# A nanobody against an Enterobacter kobei cytochrome

The site on this Enterobacter kobei cytochrome posed a problem of mixed chemistry. Helices bearing aromatic and aliphatic side chains lay beside charged residues and an acidic loop, so a binder had to cover nonpolar surface without stranding polar groups.

Target: MNFEEMISALTPHREEVSIKGFKFYARPMTVQEFGEFFYAGKSEKDRNDLMILNCIQNEAGEKVFTDIEQISKLYTTVRSQLAHAVTKASILSDESPDETEKN

Starting nanobody: QVQLVESGGGLVQAGGSLRLSCAASGFTFSNSVMWWYRQAPGKEREWVAAIIIRRGAIWYADSVKGRFTISRDNAKNTVYLQMNSLKPEDTAVYYCNVIYYEGDSGLQEYWGQGTQVTVSA

Folding the sequences together gives this model.
């Protein structure tokens, strides 16, 4: 068994997205984050901003954005692409369900 | 066009059970997250349970964990909420909500019309 196969099997897949030559990586939301970000009363914009803030990473797995103000400066189309990548990682992946179903 | 139709609400005594259904159409069911929310009179709407349809990943609010069960039937494009051990505090209008992927438009949200659940002491 090689290390990369083991890590891929034991960690969530990230969605890669390229915007104007810059690469971003979207990790899936955790169960807790889904609940917190989609709680009743939050706007679509607020949910998208929270997804981007918490889930968009560089290749090394570090968060790209550190506060909402940084995200507010992005073009609307860029914010949509980033939020879509988080959504795709979280709800469109064919990966097996994680431990959330057992709880 | 997107539709969410809730059914299964009604009047039940405390300790009883109800099963809610949410029949969905007008979007790709497997590319969605389906939610149950509820709203009691004079209170803010709160989430209750959610399921990622493709993966079957499920979440519950702490107030319903162990009593409510969300499930899906992919063949019928339908999500269910089995509500057991009902309490008067569960009295609310229950709403089905979907977050779904729409190709050119991206992430979209739609709310059902709601179904009343009343739990008597």
């Amino acid at each position: 068994m090689n290390f990369e196969e083991m890590i891929s099997a034991l960690t969530p897949h990230r969605e890669e997205v390229s915007i104007k030559g810059f690469k971003f990586y979207a990790r899936p939301m955790t169960v807790q984050e889904f609940g917190e970000f989609f709680y009743a009363g939050k706007s679509e914009k607020d949910r998208n901003d929270l997804m981007i803030l918490n889930c968009i990473q560089n290749e090394a797995g570090e968060k790209v954005f550190t506060d909402i103000e940084q995200i507010s400066k992005l073009y609307t189309t860029v914010r949509s692409q980033l939020a879509h990548a988080v959504t795709k990682a979280s709800i469109l992946s064919d990966e097996s369900p994680d431990e959330t179903e057992k709880n | 066009q997107v539709q969410l139709v809730e059914s299964g609400g009604g009047l039940v005594q405390a300790g009883g059970s109800l099963r809610l259904s949410c029949a969905a159409s007008g979007f790709t069911f497997s590319n969605s997250v389906m939610w149950w929310y509820r709203q009691a009179p004079g209170k803010e709407r709160e989430w209750v349970a959610a399921i990622i349809i493709r993966r079957g990943a499920i979440w519950y609010a702490d107030s319903v964990k162990g009593r409510f069960t969300i499930s899906r039937d992919n063949a019928k494009n339908t999500v269910y909420l089995q509500m057991n051990s009902l309490k008067p505090e569960d009295t609310a209008v229950y709403y089905c909500n979907v977050i779904y992927y729409e190709g050119d438009s991206g992430l979209q949200e739609y709310w059902g019309q709601g179904t009343q659940v009343t739990v008597s002491a």

All structures were modelled, and each effect on binding was a computed judgment of the interface, not a measurement. Numbering runs sequentially along each chain, without an antibody scheme. Residues belong to the nanobody unless labelled as the target's. Each mutant was built on, and compared with, the best design so far, the baseline.

## CDR3 and the target's helices

The first mutation was I99W in CDR3. The starting design had no reliable pose, so I99 had no assignable partners. The computed call was far better, and this became the baseline. W99 lay against target F38 and R47, where its broad indole probably provided an anchor, suiting both an aromatic ring and an arginine.

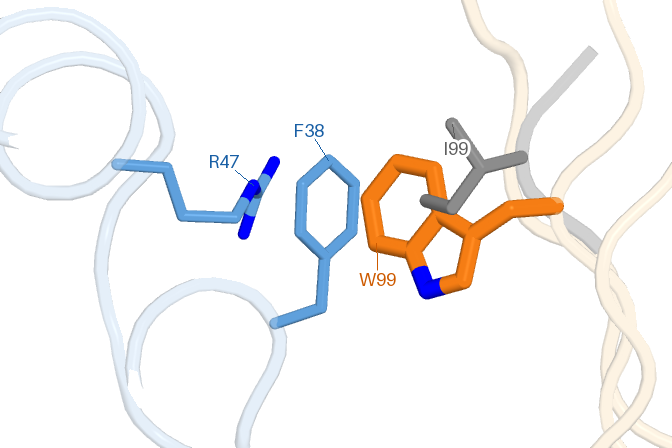
I99W beside target F38 and R47, with the old side chain gray, the new one orange and target residues blue. In every panel, a dashed line is a polar contact in that particular model; the text follows the consensus of the predictions, so the two can differ.

V33L, A57D, S105M and G106R came together. V33 had contacted target F34 and I91, A57 had grazed target V31, and the others had no stable partners. The predicted grip tightened, and all four were kept. L33 covered target F34 and F38, R106 formed a salt bridge with target E44, and D57 and M105 brushed target S96 and H84, respectively. Aromatic burial or the charge pair may have helped.

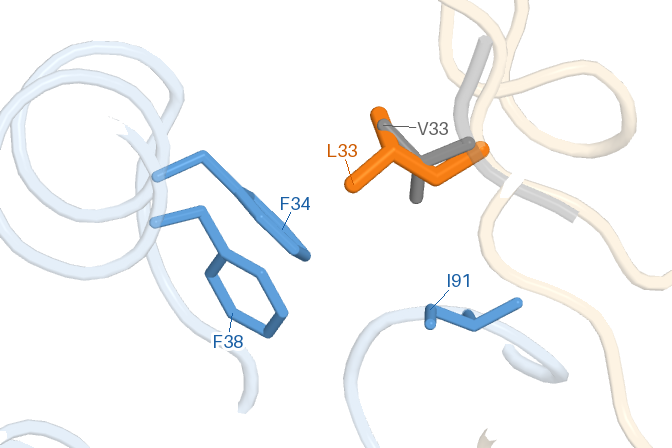
V33L with target F34, F38 and I91.

## CDR1 and neighboring loops

The next mutant combined S30T, S32T and R55T. S30 had no lasting contact, S32 skimmed target I91, and R55 hydrogen-bonded to the target's S90 backbone and rested on its E95. The set was predicted to be strongly unfavorable for binding. No credible pose remained, possibly because threonine lacked arginine's reach.

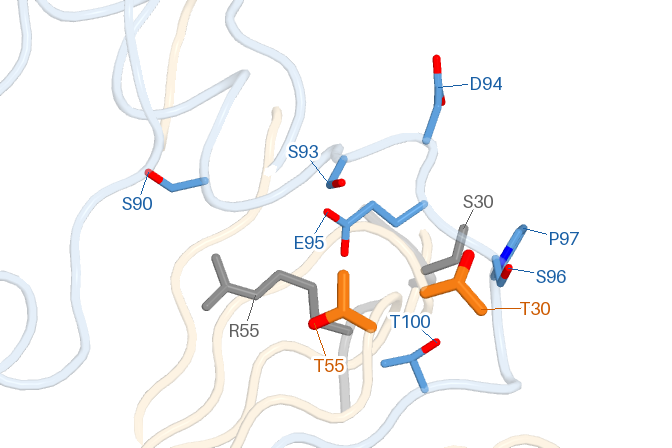
R55T and S30T, with target S90 and the stretch from S93 to P97.

N31Y, S32R, L33F and R55K altered residues that had touched target L92, I91, F34/F38 and S90/E95, respectively. Predicted affinity decreased sharply, and the pose became uncertain. Three larger CDR1 side chains might have crowded the interface, or lysine might have replaced arginine's hydrogen bonding poorly.

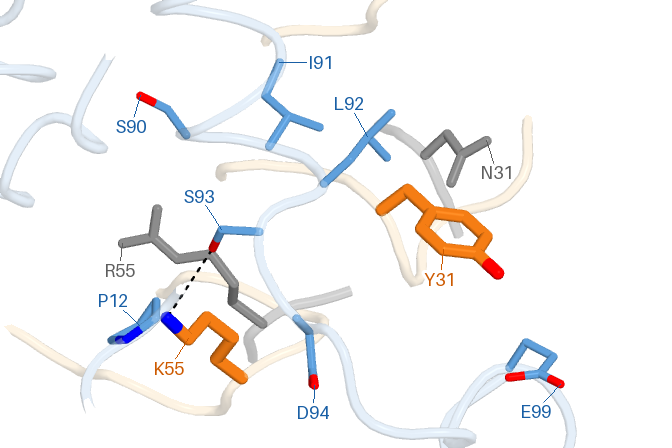
R55K and N31Y, with target S90, I91, L92, S93 and D94.

Y101N was paired with E102A in CDR3. Y101 had lain against target H84 and L92 and hydrogen-bonded to target T87, while E102 had no regular partner. The computed call was better, and both were carried forward. Neither new residue made a steady contact, but M105 now spread across the target's H84–L92 stretch, and W35 reached target G35. Removing the tyrosine may have made room for methionine.

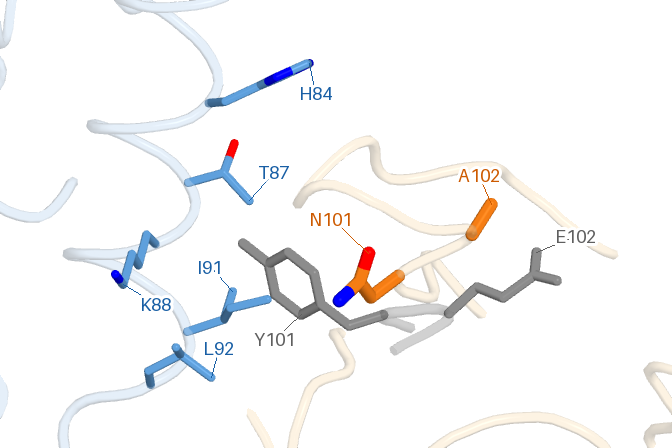
Y101N and E102A, with target H84, T87, K88, I91 and L92.

## CDR2 and the target's C-terminal loop

R54L and D57E followed. R54 had hydrogen-bonded to the target's I91 backbone and run along its L92–D94. D57 had touched target V31, hydrogen-bonded to target S96 and T100, and paired with target K102, despite the nearby negative charge of target D98. The modelled grip loosened greatly. In a shifted pose, L54 retained only target L92 and E57 had no stable partner. Leucine cannot hydrogen-bond through its side chain, and glutamate may have been too long.

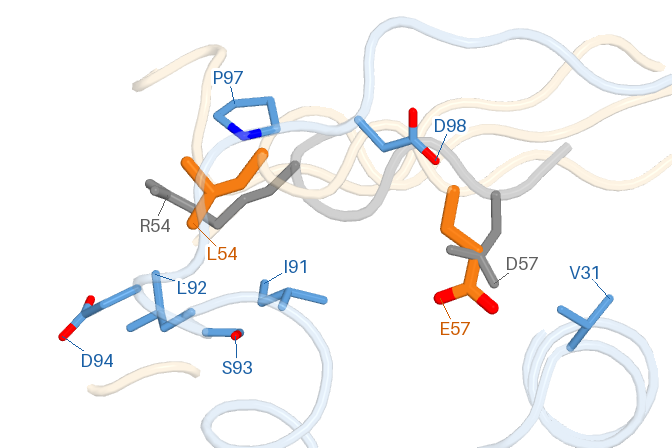
R54L and D57E, with target V31, I91, L92, S93, D94 and D98.

I52F and W59I changed two residues that had covered target F34, with W59 also touching target V31 and G35. The pair was predicted to be neutral for binding and was not kept. F52 contacted target V31, F34 and S90, while I59 met target V31 and Q32. One ring gained plausibly offset one lost.

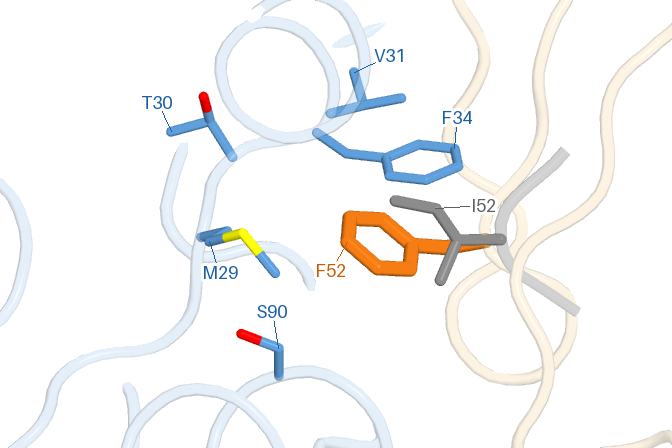
I52F with target V31, F34 and S90.

D57A, M105S and R106G restored three starting residues. These positions had held D57's polar network, M105's contacts with target H84, T87, K88, I91 and L92, and R106's salt bridge to target E44. Predicted affinity fell steeply, leaving no dependable pose. Stripping contacts from two loops at once was probably too costly.

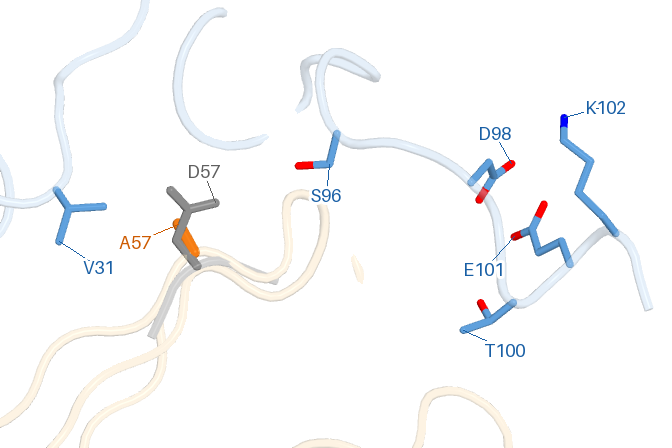
D57A with target V31, S96, D98, T100 and K102.

D57F came with I58L and L107N. Besides D57's network, this involved I58, which had lain along target E101–N103 with a backbone hydrogen bond, and L107, which had touched target F38 and T87. The computed call was no real difference, so the baseline stood. The pose moved: F57 kept target V31, L58 grazed target N103, and N107 hydrogen-bonded to target N48, T87 and the A83 backbone. These bonds may have compensated for those CDR2 lost.

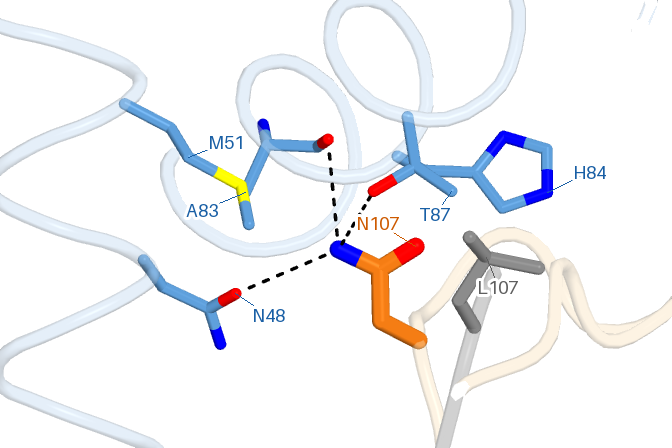
L107N with target N48, A83 and T87, the old binder laid onto the new pose.

R54K alone changed the side chain that had bonded to the target's I91 backbone and lined its L92–D94. The predicted grip neither tightened nor loosened, and the baseline stayed. K54 followed the same stretch, bonding instead to the target's L92 backbone, and R55 gained a salt bridge with target D98. Either long, basic side chain apparently served.

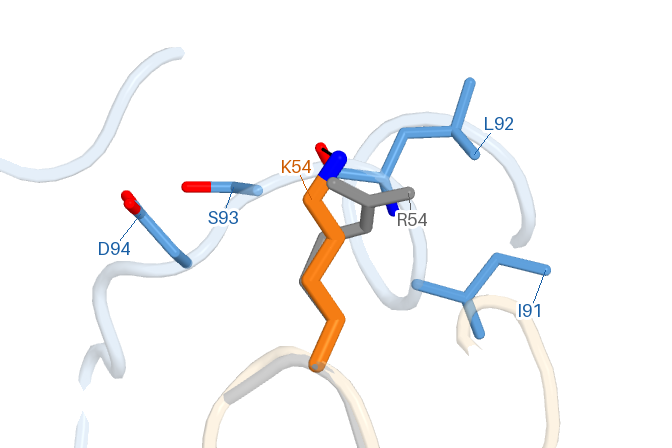
R54K with target I91, L92, S93 and D94.

R55Q, G56Y, W59H and W99L were combined. R55 had bonded to the target's M29 and S90 backbone, and G56 to its N103 backbone. W59 had covered target V31, F34 and G35, and W99 target F38 and R47. The combination was computed to be highly unfavorable for binding, with no trustworthy pose. Losing both indoles was one plausible cause among several.

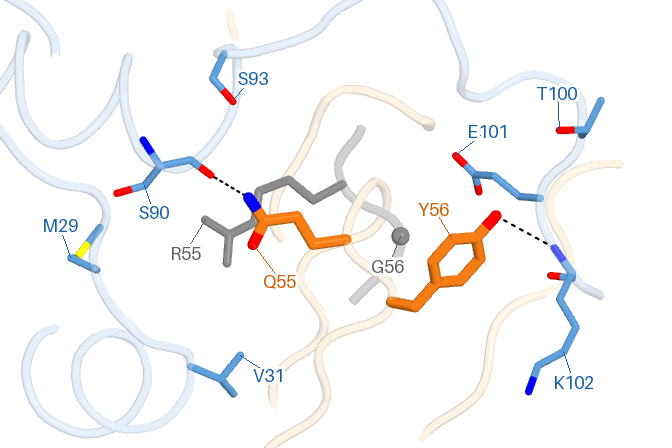
R55Q and G56Y, with target M29, V31, S90 and K102.

## The loops around target I91

S30N changed a CDR1 residue that by now just reached target I91. Predicted affinity was maintained, and the mutation was not adopted. N30 touched I91 just as lightly, suggesting a peripheral position, although R55 again paired with target D98.

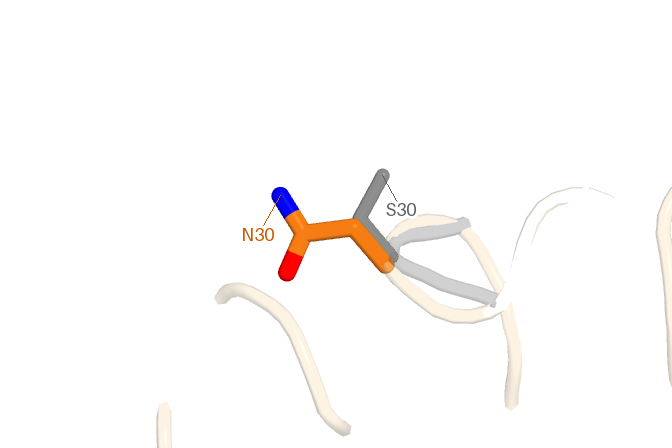
S30N, with no target residue close enough to be drawn.

I52L, G56N, I58L and L107W altered contacts with target F34, N103, E101–N103 and F38/T87, respectively. The computed call was far worse, and no pose could be assigned. I58L had been tolerated in another combination, so suspicion fell more on the bulky W107, the lost glycine or the reshaped residue 52.

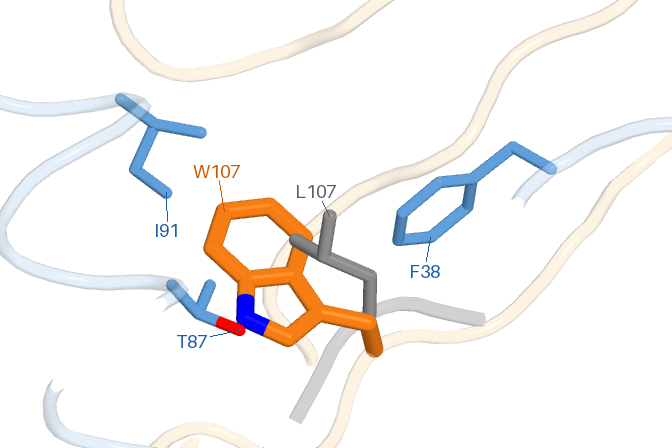
L107W with target F38, T87 and I91, the variant laid onto the earlier design's pose.

M105S alone shortened the side chain spanning target H84, T87, K88, I91 and L92. The modelled grip loosened. S105 kept only H84 and K88 of these, so methionine's flexible, nonpolar length probably mattered for covering the helix.

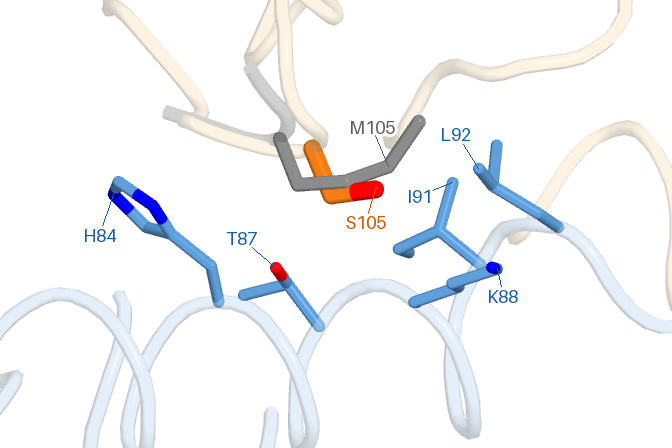
M105S with target H84, T87, K88, I91 and L92.

G56T replaced the glycine whose backbone had bonded to that of target N103. It was predicted to be very unfavorable for binding. T56 made no steady contact, and R54 and R55 lost their bonds to the target's I91 and M29 backbone, respectively. CDR2 may have needed a conformation that only glycine adopts easily.

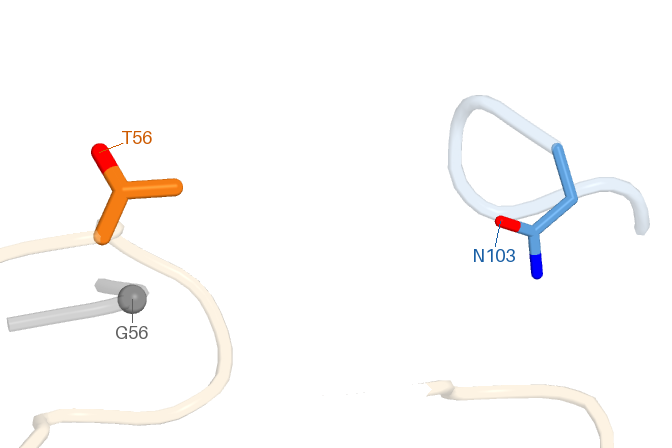
G56T with target N103.

R54K returned with I58D and R106N. The old residues had engaged target I91–D94, E101–N103 and E44, respectively. Predicted affinity increased, and all three entered the baseline. K54 bonded to the target's L92 backbone, D58 had no stable partner, and N106 brushed target E44 and H84. Elsewhere, W35 bonded to the target's F38 backbone, Y37 met target Y39, and R55 paired with target D98. R54K alone had been neutral, so the gain probably required at least one other mutation, perhaps through better seating around target F38.

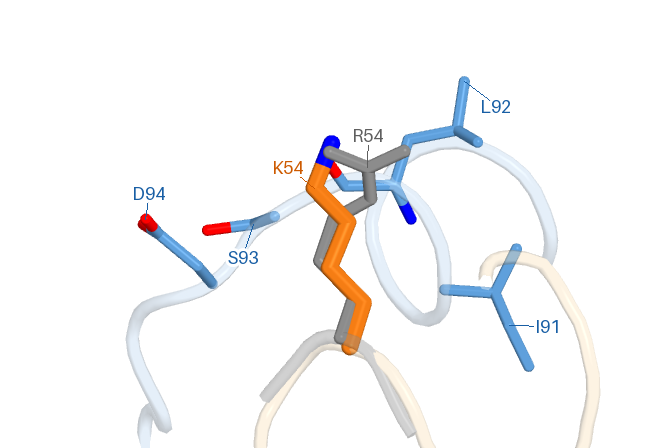
R54K with target I91, L92, S93 and D94.

S32I, K54L and D57Y were applied to that design. S32 had grazed target I91, K54 had lined target L92–D94, and D57 had contacted target V31 and S96. The computed call was far worse, without a convincing pose. Leucine again removed a hydrogen-bond donor at 54, a plausible but unisolated cause.

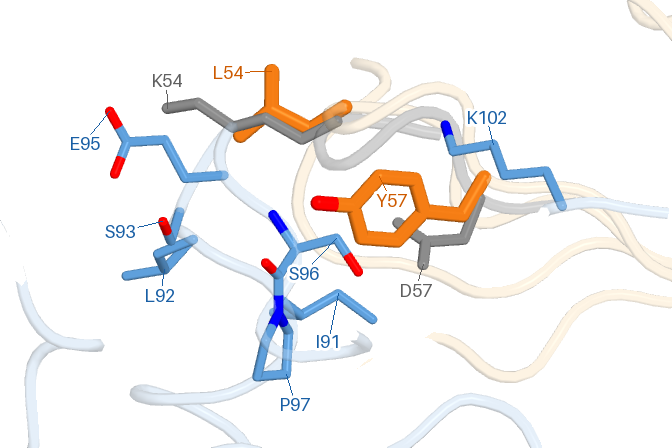
K54L and D57Y, with target I91, L92, S93 and S96, the variant laid onto the earlier design's pose.

## The whole interface

The best design carried V33L, R54K, A57D, I58D, I99W, Y101N, E102A, S105M and G106N. Its modelled interface was confident, and its predicted binding far better than the start's.

Best design: QVQLVESGGGLVQAGGSLRLSCAASGFTFSNSLMWWYRQAPGKEREWVAAIIIKRGDDWYADSVKGRFTISRDNAKNTVYLQMNSLKPEDTAVYYCNVWYNAGDMNLQEYWGQGTQVTVSA

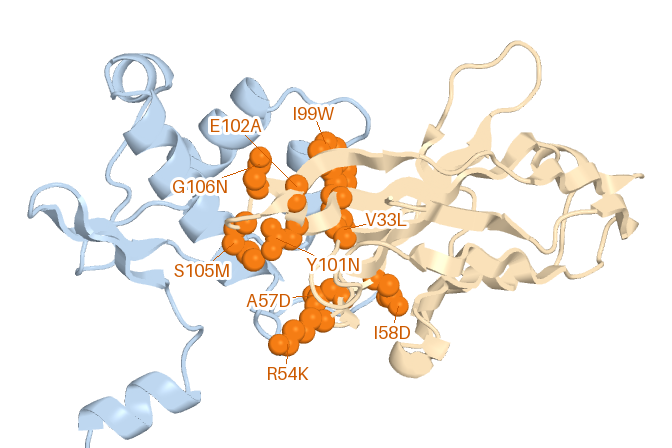
The final complex, target pale blue and binder pale orange, with side chains that differ from the start as orange spheres.

The predictions favored nonpolar cover for the target's helices: tryptophan at 99 against target F38 and R47, and methionine at 105 along target H84–L92, perhaps with a small residue at 101 to leave room. L33, W35, I52 and W59 covered the target's V31–Y39 patch, where an aromatic ring could apparently move from 59 to 52.

Along the target's acidic loop, they favored arginine or lysine at 54, arginine at 55 and glycine at 56. The salt bridge to target E44 and the contacts of I58 appeared dispensable. The clearest things to avoid were threonine at 56 and serine at 105. Leucine at 54, replacement of R55 and added bulk in CDR1 were also suspect, but were seen only in combinations.